The target was a heavy metal transporter from Microbacteriaceae, or possibly one domain of it.

Target sequence: MTNTWAAPVTGLTCNGCVTTVTSQVTEIDGVTSVNVELVQGGTSTLTVYADREISDEEVQAALTAGGAFQLAR

Starting antibody Fv, numbered sequentially along each chain: VH: EVQLVESGGGLVQPGGSLRLSCAASGFTFSKYPMNWVRQAPGKGLEWVSYIRAKSDTTYYADSVKGRFTISRDNAKNSLYLQMNSLRAEDTAVYYCARMSRSYVTNTVSIKIDYWGQGTLVTVSS VL: DIVMTQSPLSLPVTPGEPASISCRSSQSLTHSNGITFLDWYLQKPGQSPQLLIYLASNRDSGVPDRFSGSGSGTDFTLKISRVEAEDVGVYYCMQQVETITFGQGTRLEIK

Predicted complex (target, then binder):
């Protein structure tokens, strides 16, 4: 239950974007917690806790489903 | 309304086996990770096992690894605990417990939000 | 692997008075982003446990605002501003940083 994934993310411009990102990313099967450290208009940090390893591809897919959010790595 | 109903508890001899069931209703069972948590008479809570919503990942407390197996049947809305090689120290009320999402500022996290009423397992000669 | 230690183990309280329960963990439960993976549960006499507080300080739906949680790192506190008769039971802290571990419980009683 202690797999941690984190990456920088761009495209988050408001608190509504945070809700969208967290809601989409939590739908990834195995995800137990999601946190966003918001930097509006800049590079935010997305942290994902899961019961399995999480791939960048899965997270980017969830981000894309929510909007114009991009992993910055 | 969310309901979790455990069954299958009873008296069993040391070294024996028992299978617990938990019937879920009032929610989409297949979307929720599940736990077993036990409580020996007069004692505190002890986590036993976890299973992911899609049933392909399981975790166990060290005290039960190799003896207990958690499983689920999402079509039947049921959670199971197969208990083998039972010992006196396994005597407890066993609770079925659901994990669900909570939403706070910038964070979504899971928590145990509903517990069944429990089923008593007694391991004694 | 993470040990959760509660104090006191027994807490007699006069109705209307405040109560405070301590929980300490053998390792930090706080991630570098400030998230603290500590929950509090109440088990009333003859009942199953129920969630009170999650992520150290957030009350679950329907939990009265006389309950509050605080702390970070390895030190956590549950406070009840004015104890009511319905608050009797055993309180458990729980971590989920590494598997799941409960504290040994604090029995709150009316004296």

All structures and binding outcomes reported here were computed, and none was measured.

## Candidate 1

Heavy-chain Arg101Lys and Ile110Leu with light-chain Ile35Val were predicted to be binding-neutral. In CDR-H3, Lys101 exchanged arginine's hydrogen bonds to the target's helical Thr26 for a salt bridge with neighboring Glu27. Leu110 and Val35 preserved the contacts with target Thr32 and Asn35, respectively. The starting design remained the template.

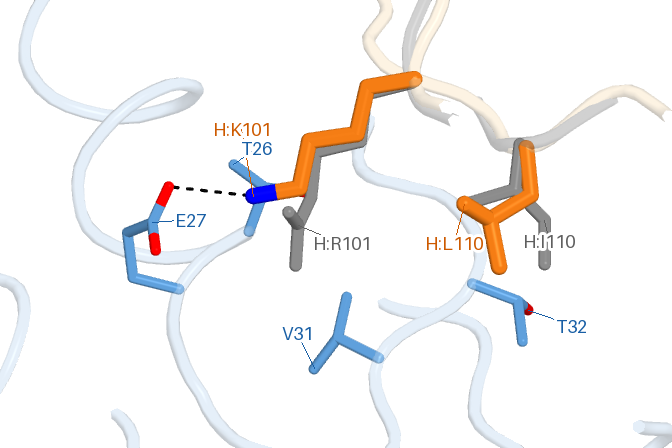
Heavy-chain Arg101Lys and Ile110Leu near target Thr26, Glu27 and Thr32, with old side chains gray, new ones orange and target residues blue. These views use one predicted model apiece and draw its polar contacts as dashes; the discussion ignores those that don't recur across predictions.

## Candidate 2

Heavy-chain Arg101Ala with light-chain His31Leu and Val97Asp rendered the modelled binder far less sticky toward the target. No reliable pose emerged. Alanine and leucine could not reproduce the original side-chain hydrogen bonds to target Thr26 and Tyr49, a possible cause; Val97 had only grazed the target.

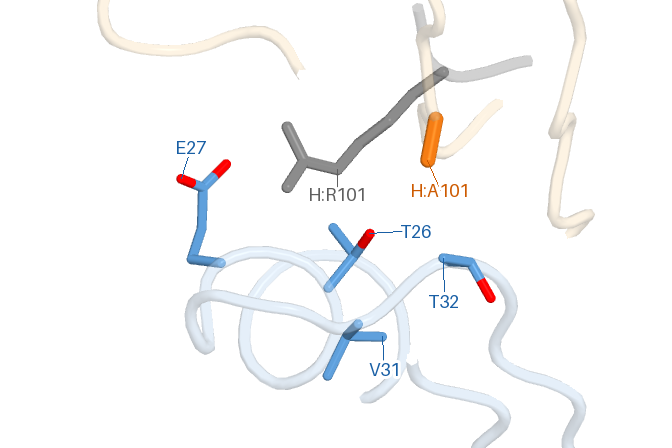
Heavy-chain Arg101Ala, overlaid on the template's pose, near target Thr26 and Glu27.

## Candidate 3

With light-chain His31Met alone, binding was predicted to be poorer. His31, in CDR-L1, had rested against target Tyr49 and hydrogen-bonded to it. Losing that bond may have mattered in this template, although the new pose was too uncertain to tell.

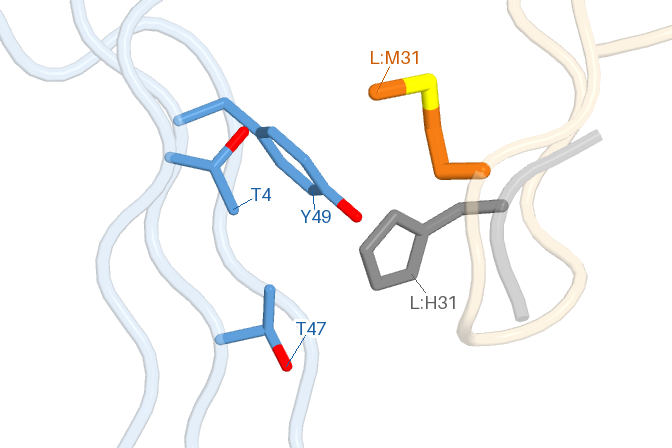
Light-chain His31Met near target Thr47 and Tyr49.

## Candidate 4

With heavy-chain Tyr50Asn and Asn106Phe in place, the model suggested weaker binding. Phe106 retained its backbone bonds and extended its contacts from target Val18 to Asn15 and Leu38. In CDR-H2, however, the shorter Asn50 lost tyrosine's hold on target Met1 and Asp51, which perhaps outweighed that gain.

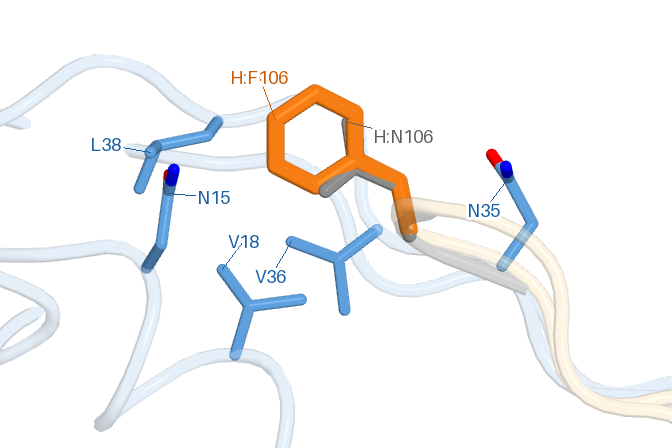
Heavy-chain Asn106Phe near target Asn15, Val18 and Leu38.

## Candidate 5

Heavy-chain Arg101His and Val108Arg were predicted to hinder binding severely, and the complex could not be modelled with confidence. Val108 had lain against target Thr22 and Thr26 while pairing its backbone with Val34. A long, charged arginine may have fitted poorly there, although Arg101 was removed simultaneously.

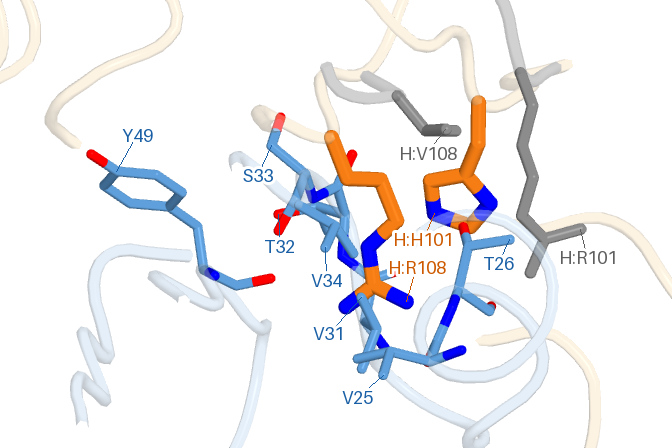
Heavy-chain Val108Arg and Arg101His, overlaid on the template's pose, near target Thr26 and Val34.

## Candidate 6

Light-chain Ser32Pro made the binder far less adhesive in the prediction. No dependable pose was found, and because Ser32 had made no stable target contact, the contacts offered no explanation. Proline's constrained backbone may have distorted CDR-L1, displacing the flanking His31 and Asn33.

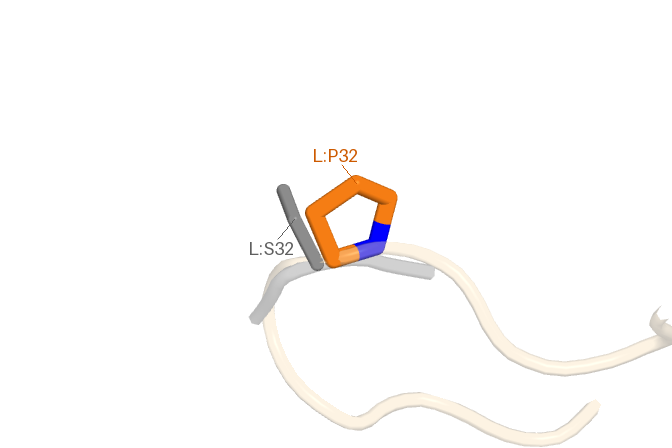
Light-chain Ser32Pro, with no target residue close enough to be drawn.

## Candidate 7

When light-chain Asn33Arg and Glu98Arg were introduced, expected binding declined. Arg33 formed a salt bridge with target Glu37 but gave up asparagine's hydrogen bonds to Asn35 and Tyr49, while position 98 loosened its contact with Thr2. The new charge pair apparently did not compensate.

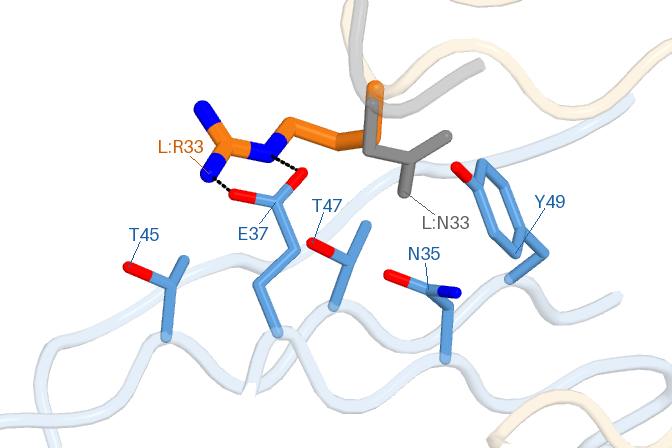
Light-chain Asn33Arg near target Asn35, Glu37 and Tyr49.

## Candidate 8

With heavy-chain Ser100Gly and light-chain His31Met and Asn33Asp, the model pointed to stronger binding. Asp33 kept the hydrogen bonds to target Asn35 and Tyr49 and now also lay against Tyr49. Met31 touched that tyrosine without bonding to it, Gly100 made no lasting contact, and heavy-chain Tyr50 lost its contacts. Since His31Met alone had been unfavorable, its partners presumably offset or altered its effect. This candidate became the template.

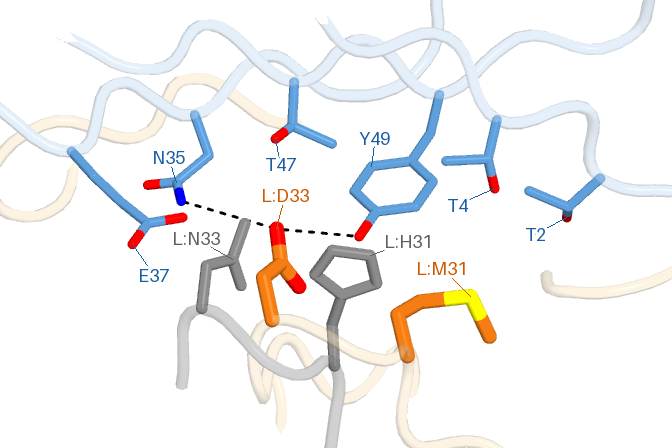
Light-chain Asn33Asp and His31Met near target Asn35 and Tyr49.

## Candidate 9

Heavy-chain Lys31Asn, Arg52His and Tyr59Asn hindered predicted binding. His52 replaced arginine's salt bridge to target Asp51 with a hydrogen bond, Asn59 lost tyrosine's contact with Asp51, and Asn31 lost a marginal contact with Glu27. A weaker grip on the acidic target loop was a plausible cause.

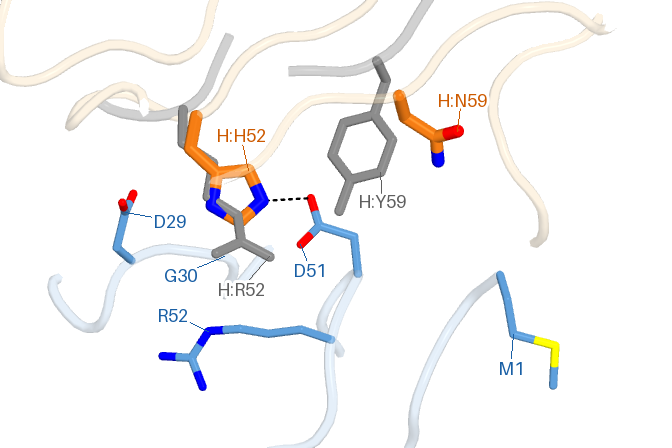
Heavy-chain Arg52His and Tyr59Asn near target Asp29 and Asp51.

## Candidate 10

Heavy-chain Ile110Ser rendered the modelled binder stickier toward the target. Serine retained the backbone pairing with target Thr32, and its hydroxyl added a hydrogen bond to that residue's backbone. Elsewhere, heavy-chain Tyr50 regained its bond to Asp51 and heavy-chain Arg52 bridged to Asp29, so the benefit may have been partly indirect. The mutation was carried forward.

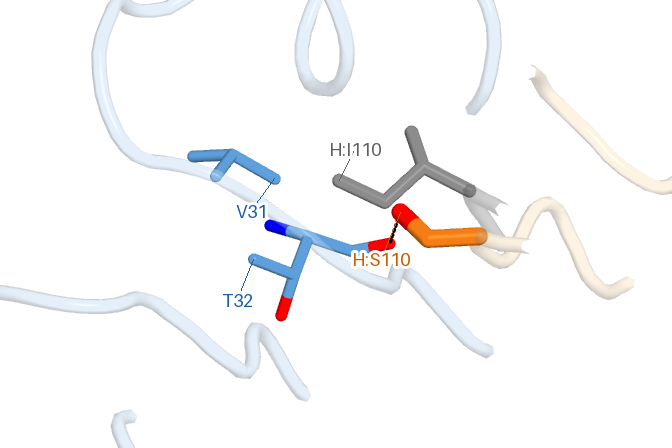
Heavy-chain Ile110Ser beside target Val31 and Thr32.

## Candidate 11

With light-chain Asp33Asn, Ile35Asn and Glu98Asp, binding was predicted to be much poorer. The restored Asn33 made neither of aspartate's hydrogen bonds to target Asn35 and Tyr49, and light-chain position 35 nearly lost contact with target Asn35; position 98 remained peripheral. Asparagine had made those bonds in the starting design, suggesting that they depended on the surrounding residues.

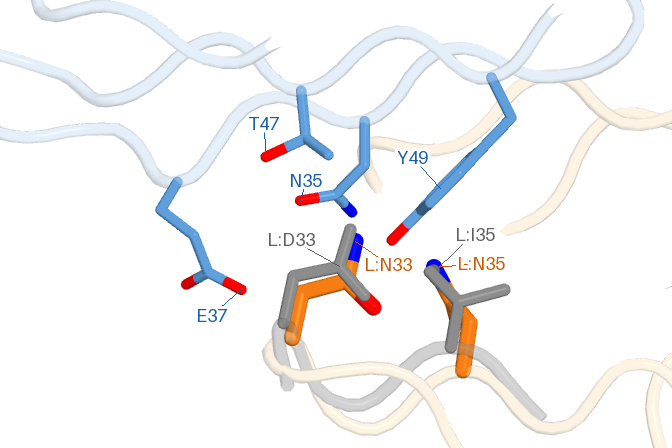
Light-chain Asp33Asn and Ile35Asn near target Asn35 and Tyr49.

## Candidate 12

Given heavy-chain Asn106Asp, Thr107Val and Ser109Gly, the binder was expected to bind less well. Asp106 lost the hydrogen bonds to target Val36, while Val107 and Gly109 lacked the hydroxyls that had bonded to Asn35 and Ser33. Together, these losses probably loosened CDR-H3 from the target strand.

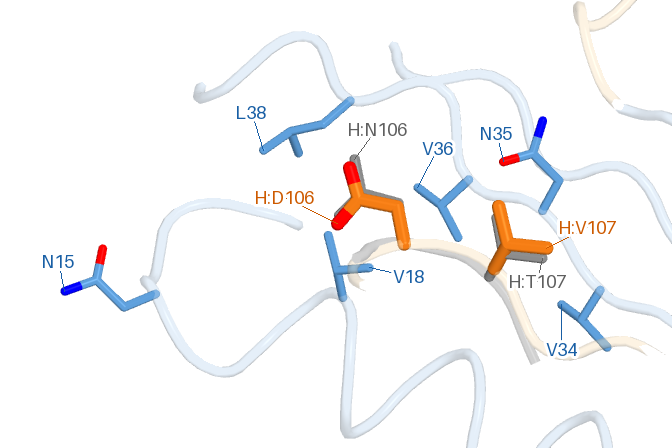
Heavy-chain Asn106Asp and Thr107Val near target Val18, Asn35 and Val36.

## Candidate 13

Heavy-chain Arg101Lys and light-chain Asp60Ala helped predicted binding. Arginine had bonded to the backbones of target Thr26 and Val31; lysine kept the Thr26 bond and added a salt bridge with Glu27. Position 60 had no consistent target contact before or after. The bridge may have contributed, although it had brought no net gain in candidate 1. Both mutations entered the template.

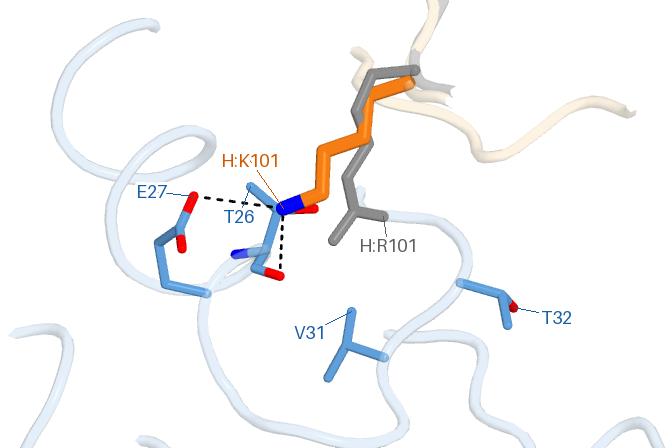
Heavy-chain Arg101Lys near target Thr26, Glu27 and Val31.

## Candidate 14

Heavy-chain Tyr103Arg and Ser110Leu with light-chain Gln96Arg made the binder more adhesive in the model. Whereas Tyr103 had not engaged the target, arginine reached its helix and hydrogen-bonded to Thr22, Ser23 and the backbone of Thr19. Leu110 lost serine's extra bond but kept the backbone pairing with Thr32, and Arg96 only brushed the target. The helix contacts were the likeliest explanation, though untested in isolation. All three mutations were retained.

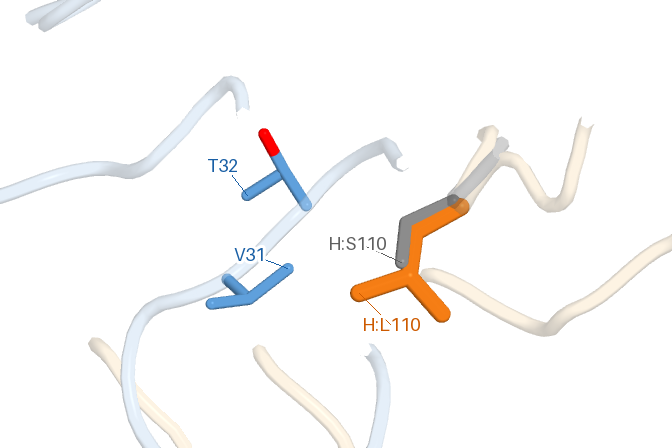
Heavy-chain Ser110Leu beside target Val31 and Thr32.

## Candidate 15

When heavy-chain Tyr50Leu was combined with light-chain Asp33Ala and Arg96Leu, predicted binding fell. Leu50 lost contact with target Met1 and Asp51. Ala33 bonded to Tyr49 through its backbone but no longer reached Asn35 or Glu37, and position 96 stayed marginal. Removing polar contacts from both chains probably accounted for the decline.

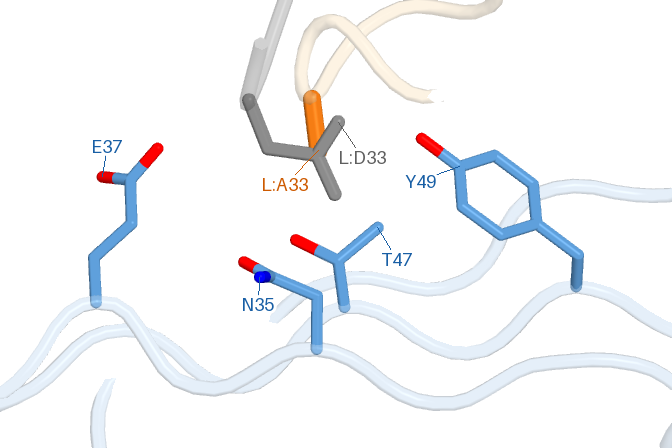
Light-chain Asp33Ala near target Asn35, Glu37 and Tyr49.

## What the predictions favored

Candidate 14 was the best design, with a confidently modelled interface and far better predicted binding than the starting design. It carried heavy-chain Ser100Gly, Arg101Lys, Tyr103Arg and Ile110Leu, and light-chain His31Met, Asn33Asp, Asp60Ala and Gln96Arg.

Final sequence: VH: EVQLVESGGGLVQPGGSLRLSCAASGFTFSKYPMNWVRQAPGKGLEWVSYIRAKSDTTYYADSVKGRFTISRDNAKNSLYLQMNSLRAEDTAVYYCARMGKSRVTNTVSLKIDYWGQGTLVTVSS VL: DIVMTQSPLSLPVTPGEPASISCRSSQSLTMSDGITFLDWYLQKPGQSPQLLIYLASNRASGVPDRFSGSGSGTDFTLKISRVEAEDVGVYYCMQRVETITFGQGTRLEIK

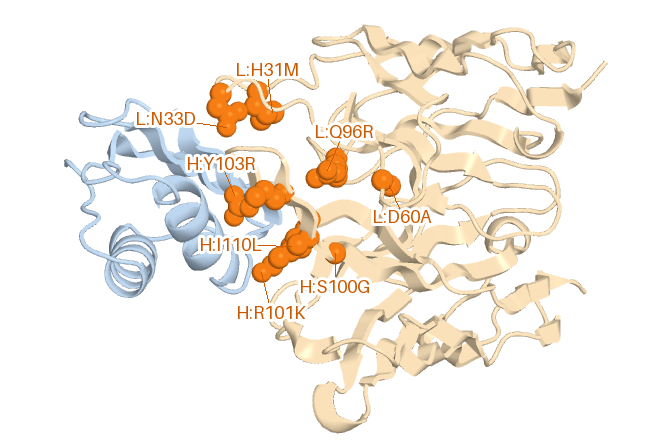
The final complex, with the target pale blue, the binder pale orange and side chains differing from the start shown as orange spheres.

Because most mutations were tested in groups, preferences at individual positions remained inferences. The predictions favored a CDR-H3 whose backbone paired with target Thr32, Val34 and Val36 through heavy-chain positions 110, 108 and 106. They also favored a compact hydrophobic residue at 108 and hydroxyls at 107 and 109, while 110 accommodated serine or leucine. Long, basic side chains at heavy-chain 101 and 103 suited the target helix from Thr19 to Glu27.

Around target Asp51, the predictions favored heavy-chain tyrosines at 50 and 59 and arginine at 52. Against target Asn35 and Tyr49, they favored a short hydrogen-bonding residue at light-chain 33, aspartate in the best design, and an aliphatic residue at 35; methionine at 31 was favorable only in combination. They disfavored proline at light-chain 32, as well as combinations that placed arginine at heavy-chain 108 or light-chain 33, shortened the CDR-H2 side chains, or stripped hydrogen bonds from the target's strands.